The target was an MD-2-related lipid-recognition domain-containing protein from Tetranychus.

Target sequence: MIRTIAIFALFVACAQARNISFTNCASNGKIINVNVVPCDSDPCDFEPGQEVKLNGSFVSYKSESNPVLKTEVKMGNSWVQYPDVDTDACKYTSCPVKANNTYAYNVTLKVINWPVSFETEMRFRLLDSDEDTELVCGNTTIKVSNN

Starting minibinder sequence: MARRRYRFEEDEELSPEERELIREAEREVREEGGFSEEEIREFVIMYLRFYRILYKMNRGEKPGASARKIRRIAREILSDIIDMLYKEFKKQRQ

A model of the two together, with the target as the first chain:
Amino acid sequence: MIRTIAIFALFVACAQARNISFTNCASNGKIINVNVVPCDSDPCDFEPGQEVKLNGSFVSYKSESNPVLKTEVKMGNSWVQYPDVDTDACKYTSCPVKANNTYAYNVTLKVINWPVSFETEMRFRLLDSDEDTELVCGNTTIKVSNN
Amino acid sequence: MARRRYRFEEDEELSPEERELIREAEREVREEGGFSEEEIREFVIMYLRFYRILYKMNRGEKPGASARKIRRIAREILSDIIDMLYKEFKKQRQ
């Protein structure tokens, strides 16, 4: 029997998806889950330049037709804006957001080409249109390995 | 990624701010000890690339404020970057 068939089957594996650990950090709503593709550990261990898809759902306890998204990564003691994520949250979820309804979100990110391996926090904040009220906030740990 | 001709060829001119940052970082790596001259050179290249990534991430802020913020962040993480690269360089020596 030819063992080459088994090797071919191993290379056709689909990307792993998983729900990851996170912390809700706002009082005016909550993230229900964060599913990441690809991810096969918690924290997810990404490669520089990798495309990553985040999916899940959330609830806001306040209505907002034009929510603003802030995507941030922690560097030292500071939060730095993540590049190439639109602040118009309606690109990633359905708008208007009505209070106490559940909404799906979908975000695609490219992992920054960091020159070293490290582990840090990443934060997603959904704000009202005036950026005065934090509706939803999720904080999670990520790892980037330079392999 | 670390072997892609280093970003220096793409960004060969260093700003006065970058030169000062690099001198300060090189001094700290030398004071830590345990790095060869080649390793110190590789550290400096990696640290500069890290700084330039952070700087690009803050492009929307006022020029002076952005530079001060990014320099502060770069100094806050310098120890961690030294530790990470020291561990990586030790693995490569074996």
């Amino acid at each position: 029997m030819i063992r080459t068939i088994a090797i071919f089957a191993l290379f056709v594996a689909c990307a792993q998806a998983r729900n990851i650990s996170f912390t809700n950090c706002a009082s005016n709503g909550k993230i229900i889950n964060v599913n990441v593709v690809p991810c096969d550990s918690d924290p997810c261990d990404f490669e520089p330049g990798q495309e990553v898809k985040l999916n899940g759902s959330f609830v806001s306890y306040k209505s907002e037709s034009n929510p603003v998204l802030k995507t941030e990564v922690k560097m030292g003691n500071s939060w730095v804006q993540y590049p190439d994520v639109d602040t118009d949250a309606c690109k990633y979820t359905s708008c208007p957001v009505k209070a106490n309804n559940t909404y799906a979100y979908n975000v695609t990110l490219k992992v920054i080409n960091w020159p070293v391996s490290f582990e840090t926090e990443m934060r997603f904040r959904l704000l009202d249109s005036d950026e005065d009220t934090e509706l939803v906030c999720g904080n999670t740990t990520i790892k980037v390995s330079n392999n | 990624m670390a072997r892609r001709r280093y970003r220096f060829e793409e960004d060969e001119e260093l700003s006065p701010e970058e030169r000062e940052l690099i001198r300060e970082a090189e001094r700290e790596v030398r004071e830590e000890g345990g790095f060869s001259e080649e390793e110190i050179r590789e550290f400096v290249i990696m640290y500069l690339r890290f700084y330039r990534i952070l700087y690009k991430m803050n492009r929307g802020e006022k020029p002076g404020a952005s530079a001060r913020k990014i320099r502060r962040i770069a100094r806050e993480i310098l120890s961690d970057i030294i530790d990470m690269l020291y561990k990586e360089f030790k693995k490569q020596r074996q």

All structures and all effects of sequence changes described here were inferred from computational predictions, and none was measured.

The first variant carried leucine in place of Met1, a binder loop residue that made no steady contact with the target. Its predicted binding resembled that of the starting sequence, which remained the working design. Leu1 was likewise unengaged, consistent with a chain end that contributed little to the interface.

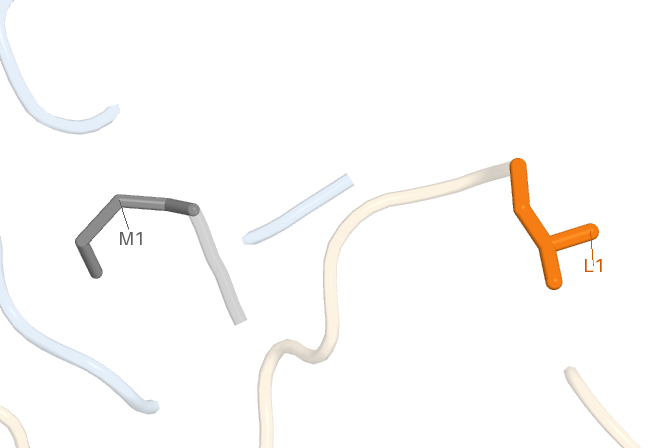
Leucine in place of Met1, with the old binder superimposed on the new pose and no target residue near enough to draw (in all close-ups, the old side chain is gray, the new one orange and target residues blue). Throughout, dashed lines are the polar contacts of just the one model drawn; the text counts only contacts that most of the models share.

Arginine was introduced in place of Ile82, which lay in helix 3 of the binder and had no persistent target contact. With this mutation, predicted binding improved, and the variant became the working design. Arg82 did not engage the target either, so the contacts did not explain the gain. An indirect effect on the binder's helices or surface charge was possible.

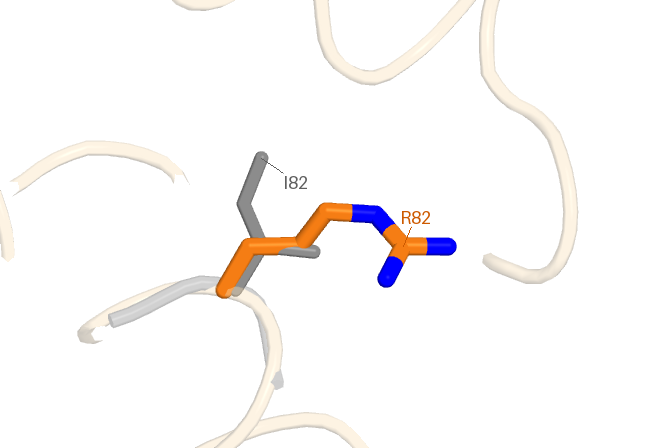
Arginine in place of Ile82, with no target residue near enough to draw.

Phenylalanine was tested in place of Met46, a helix 2 residue that only grazed target Pro115 and Val116. Predicted affinity decreased sharply relative to the working design, and the mutation was dropped. No reliable pose was obtained. The rigid aromatic ring may have been unable to fit where the flexible methionine had lain.

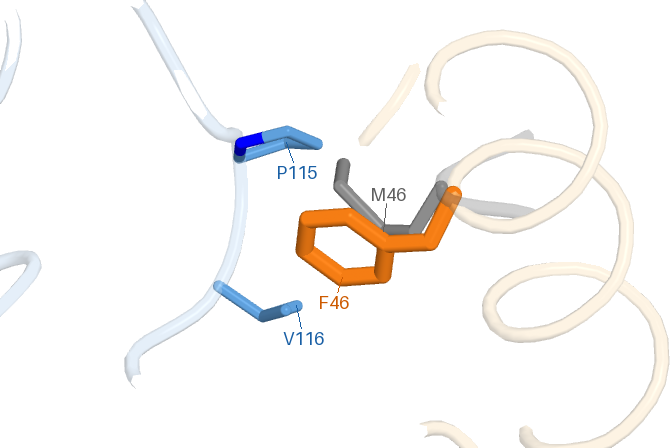
Phenylalanine in place of Met46, shown with target Pro115 and Val116.

Proline was put in place of Glu76, which extended from helix 3 to rest against target Asn77 and hydrogen-bond to its backbone. Compared with the working design, the variant was predicted to bind far more weakly and was discarded. The complex could not be modelled with confidence. Proline cannot make the glutamate's hydrogen bond and also lacks the backbone NH that sustains a helix, so distortion of helix 3 was a plausible cause.

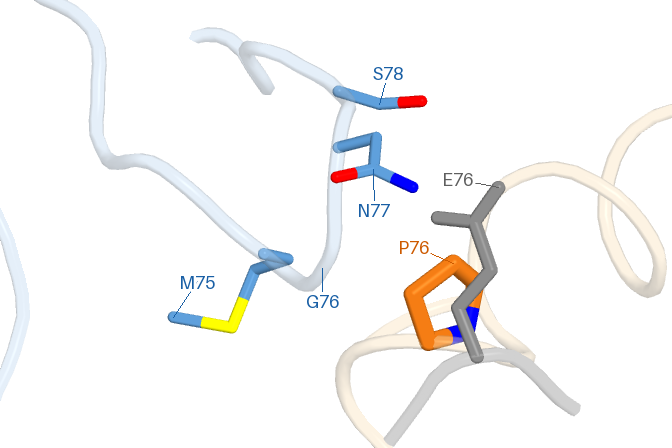
Proline in place of Glu76, superimposed on the earlier design's pose and shown with target Met75, Gly76, Asn77 and Ser78.

Another variant had leucine in place of Met46, the binder residue in marginal contact with target Pro115 and Val116. The prediction was a loss of binding, and methionine was kept. Leu46 brushed the same residues, while binder Glu76 no longer packed against target Asn77. Since both leucine and phenylalanine fared worse, hydrophobicity alone seemed insufficient here, and the slender, unbranched shape of methionine probably mattered.

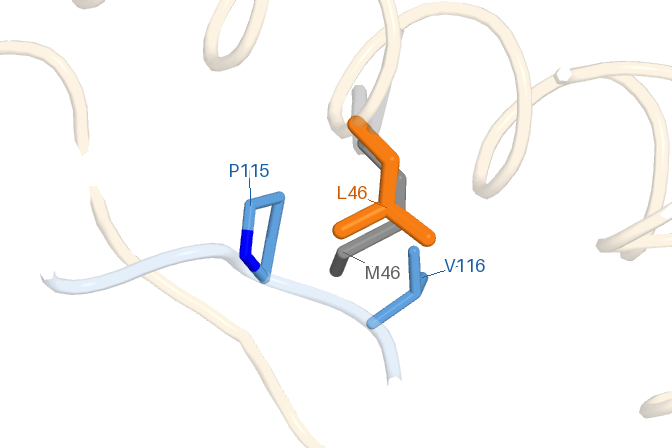
Leucine in place of Met46, shown with target Pro115 and Val116.

Leucine was also tried in place of Arg49, a helix 2 residue that lay against target Pro115. Predicted binding trailed that of the working design by a wide margin, and the mutation was rejected. The variant had no dependable pose from which to read contacts. The position may have required a side chain able to lay its methylene groups on the proline ring while presenting a polar end to solvent, which leucine cannot do.

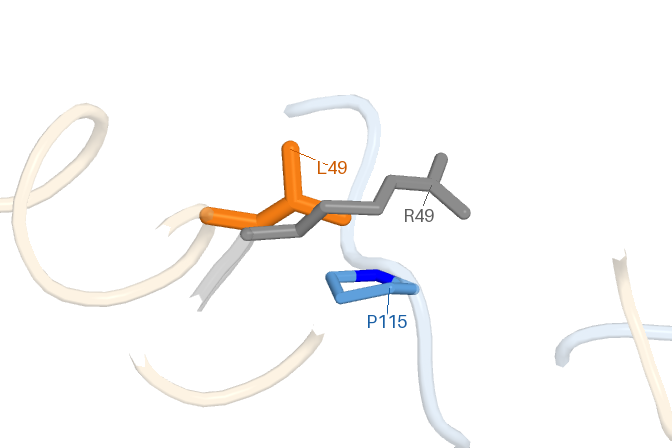
Leucine in place of Arg49, shown with target Pro115.

Tryptophan was introduced in place of Met57, which projected from helix 2 into a hydrophobic patch formed by target Val80, Pro83, Ile112 and Trp114. With tryptophan, modelled binding weakened, and the working design was unchanged. Trp57 gave up Ile112 but additionally reached target Val73, Gln81 and Tyr82, and the pose shifted. Binder Met46 now packed on target Pro115 and Val116, and binder Ile53 on target Ile112. However, binder Phe50 parted from target Phe118, binder Leu54 parted from target Met75, and binder Arg72 lost its hydrogen bond to target Ser78. The bulky indole appeared to widen its own footprint at the expense of the fit elsewhere.

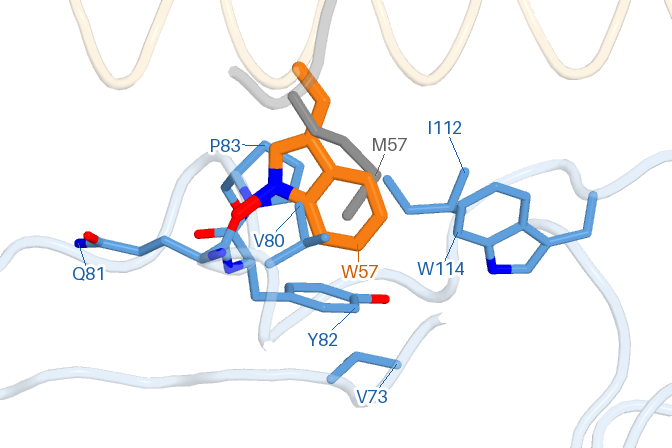
Tryptophan in place of Met57, shown with target Val73, Val80, Gln81, Tyr82, Pro83, Ile112 and Trp114.

Lysine was put in place of Gly60, a helix 2 residue with no steady target contact. Predicted affinity increased greatly, and this variant, which retained Arg82, became the working design. Lys60 formed a salt bridge with Asp84 in a target loop, and the pose shifted. Binder Met46 settled onto target Pro115 and Val116, and binder Ile53 onto target Ile112, while binder Leu54 left target Met75 and Trp114 and the hydrogen bond from binder Arg72 to target Ser78 disappeared. Much of this rearrangement had also accompanied Trp57 without a net benefit, which pointed to the new charge pair beside the hydrophobic patch as the likelier source of the gain.

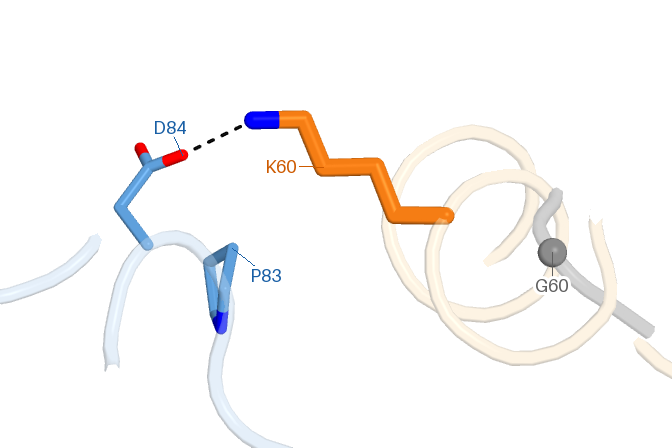
Lysine in place of Gly60, shown with target Pro83 and Asp84.

Glutamate was tested in place of Asp80, a helix 3 residue that skimmed target Gly76, Asn77 and Ser78. The variant and the working design were predicted to bind about equally, so aspartate was retained. The longer Glu80 reached the backbone of target Asn77 and formed a hydrogen bond. Such a bond on an exposed loop competes with water, which may explain why it brought no evident advantage.

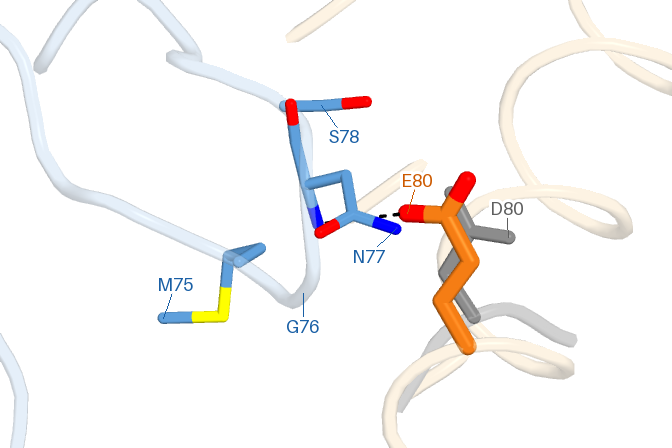
Glutamate in place of Asp80, shown with target Met75, Gly76, Asn77 and Ser78.

Glutamine was introduced in place of Arg49, the binder residue resting on target Pro115. The predicted effect on binding was neutral, and the mutation was not carried forward. Gln49 preserved the packing against the proline. Together with the leucine result, although that came from a design lacking Lys60, this suggested that the position needed an unbranched stem and a polar tip but not necessarily a positive charge.

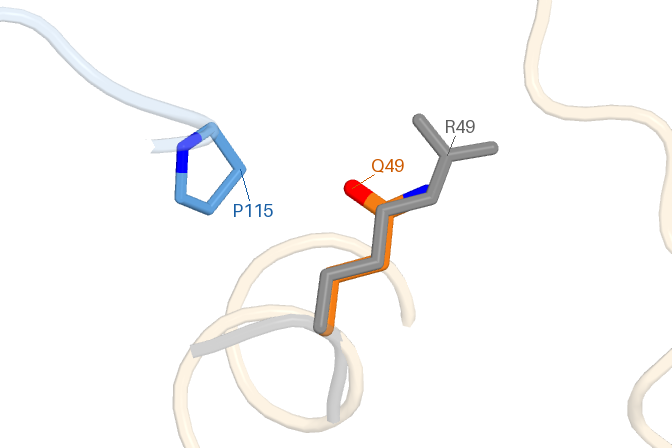
Glutamine in place of Arg49, shown with target Pro115.

Histidine was put in place of Glu61, a helix 2 residue that, in the working design, packed against target Gln81 and hydrogen-bonded to its backbone. Computed binding resembled that of the working design, which was kept. His61 hydrogen-bonded to target Gln81 and to the backbone of Tyr82, and it lay against Gln81 and Pro83. Binder Lys60 also gained packing on target Pro83. This edge of the site apparently accepted different polar partners, and a more extensive set of contacts did not translate into tighter predicted binding.

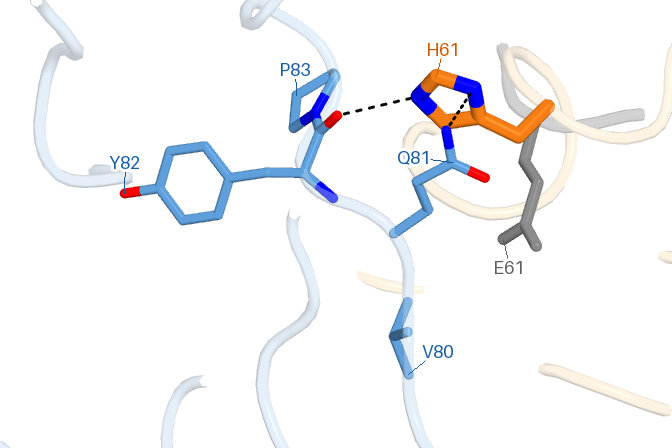
Histidine in place of Glu61, shown with target Val80, Gln81, Tyr82 and Pro83.

Phenylalanine was tried in place of Lys60, the binder's salt-bridge partner for target Asp84. With this mutation, predicted binding weakened greatly, and lysine was retained. Phe60 found no stable contact, and the pose shifted. Binder Leu54 returned to target Met75 and Trp114, and binder Arg72 regained its hydrogen bond to target Ser78. Meanwhile, binder Ile53 lost target Ile112, binder Ile77 lost target Ser78, and binder Glu61 lost its bond to the target Gln81 backbone. This partial return to the earlier arrangement supported the inference that lysine helped through its charge and reach, and that simply replacing glycine with something larger was not enough.

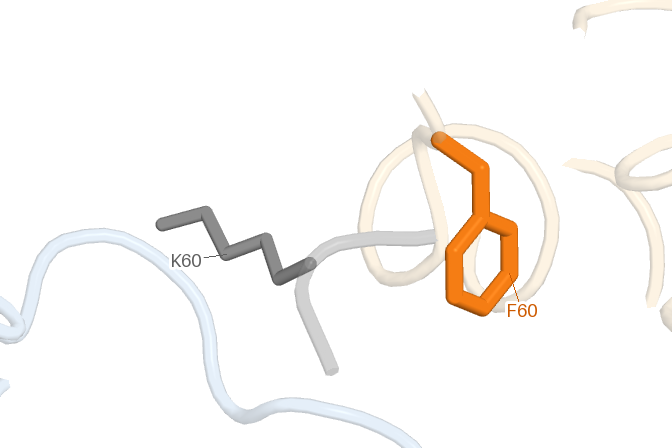
Phenylalanine in place of Lys60, with the old binder superimposed on the new pose and no target residue near enough to draw.

Lysine was introduced in place of Arg5, a binder loop residue without a lasting target contact. Predicted affinity roughly matched that of the working design, and arginine was kept. Lys5 also remained free of steady contacts, so the exchange preserved the positive charge at a position that seemed peripheral to binding.

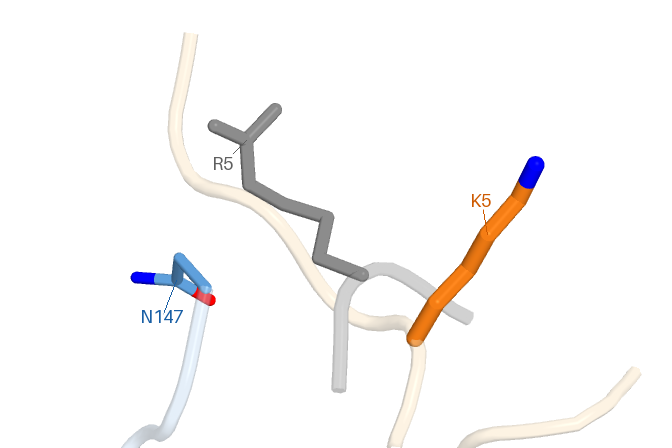
Lysine in place of Arg5, shown with target Asn147.

Proline was tested in place of Glu61, whose side chain lay against target Gln81 and bonded to its backbone. The variant was expected to bind much more weakly than the working design and was set aside. No trustworthy pose emerged. Unlike glutamate and histidine, proline offers no hydrogen-bonding side chain, and its constrained backbone may also have displaced the neighboring Lys60 of the binder.

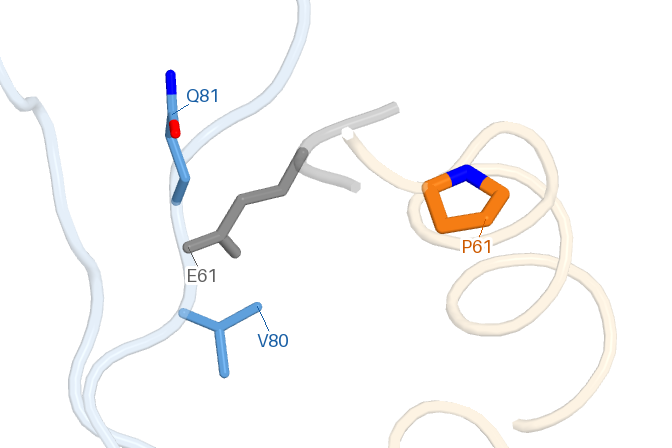
Proline in place of Glu61, superimposed on the earlier design's pose and shown with target Val80 and Gln81.

Tyrosine was put in place of Phe89, a helix 3 residue in only slight contact with target Val116. The prediction was a large loss of binding, and the mutation was not adopted. Tyr89 packed against Val116, but the binder took up a different pose. The added hydroxyl may have been poorly accommodated in nonpolar surroundings, although the local contact alone did not account for so large an effect.

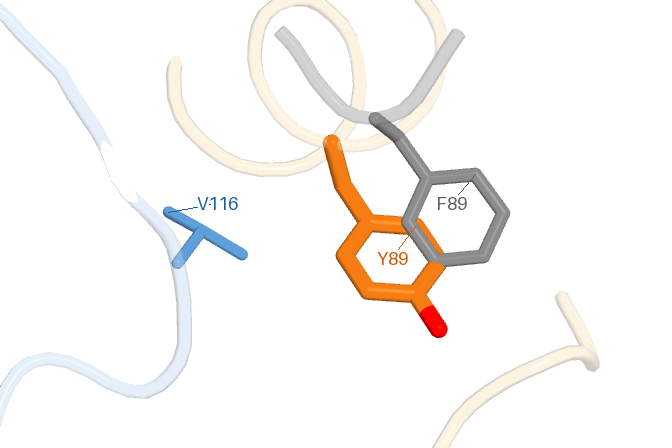
Tyrosine in place of Phe89, shown with target Val116.

The best design overall carried arginine in place of Ile82 and lysine in place of Gly60. It had a confidently modelled interface and was predicted to bind far better than the starting minibinder.

Final sequence: MARRRYRFEEDEELSPEERELIREAEREVREEGGFSEEEIREFVIMYLRFYRILYKMNRKEKPGASARKIRRIAREILSDIRDMLYKEFKKQRQ

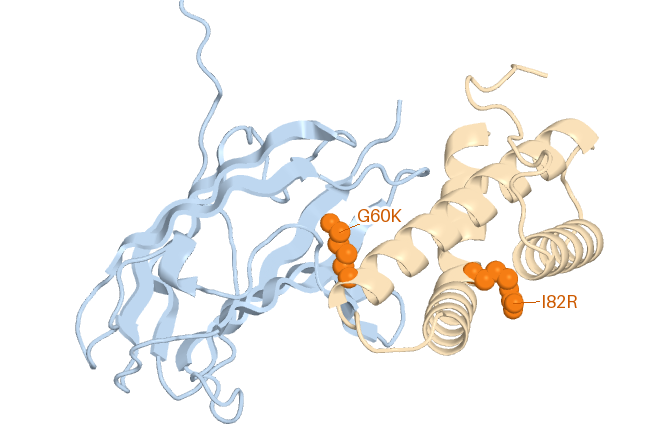
The whole final complex, with the target in pale blue, the binder in pale orange and side chains that differ from the starting design as orange spheres.

Taken together, the predictions favored a binder that covered the target's hydrophobic surface with nonpolar side chains from helices 2 and 3. Binder Phe50 spanned target Met75, Trp114, Pro115, Val116 and Phe118, while binder Ile53 and Met57 shared target Ile112 and Trp114, with Met57 extending to Val80 and Pro83. From helix 3, Ile77 and Ile81 covered target Met75, and Met84 and Glu88 lay against target Phe118. Of these binder positions, only 57 was varied, and methionine was preferred there to tryptophan. Flexible methionine was also favored at binder position 46, beside target Pro115 and Val116.

Around this core, the predictions most clearly favored a long, positively charged side chain at binder position 60 to pair with target Asp84. Position 49 accepted arginine or glutamine against target Pro115, and position 61 accepted glutamate or histidine against target Gln81. Arginine was favored over isoleucine at binder position 82 for reasons the contacts did not reveal, whereas additional hydrogen bonds at the rim offered no clear benefit. The binder mutations to avoid were proline at helical positions 61 and 76, aromatic rings at 46, 57 and 60, leucine at 46 and 49, and tyrosine in place of Phe89.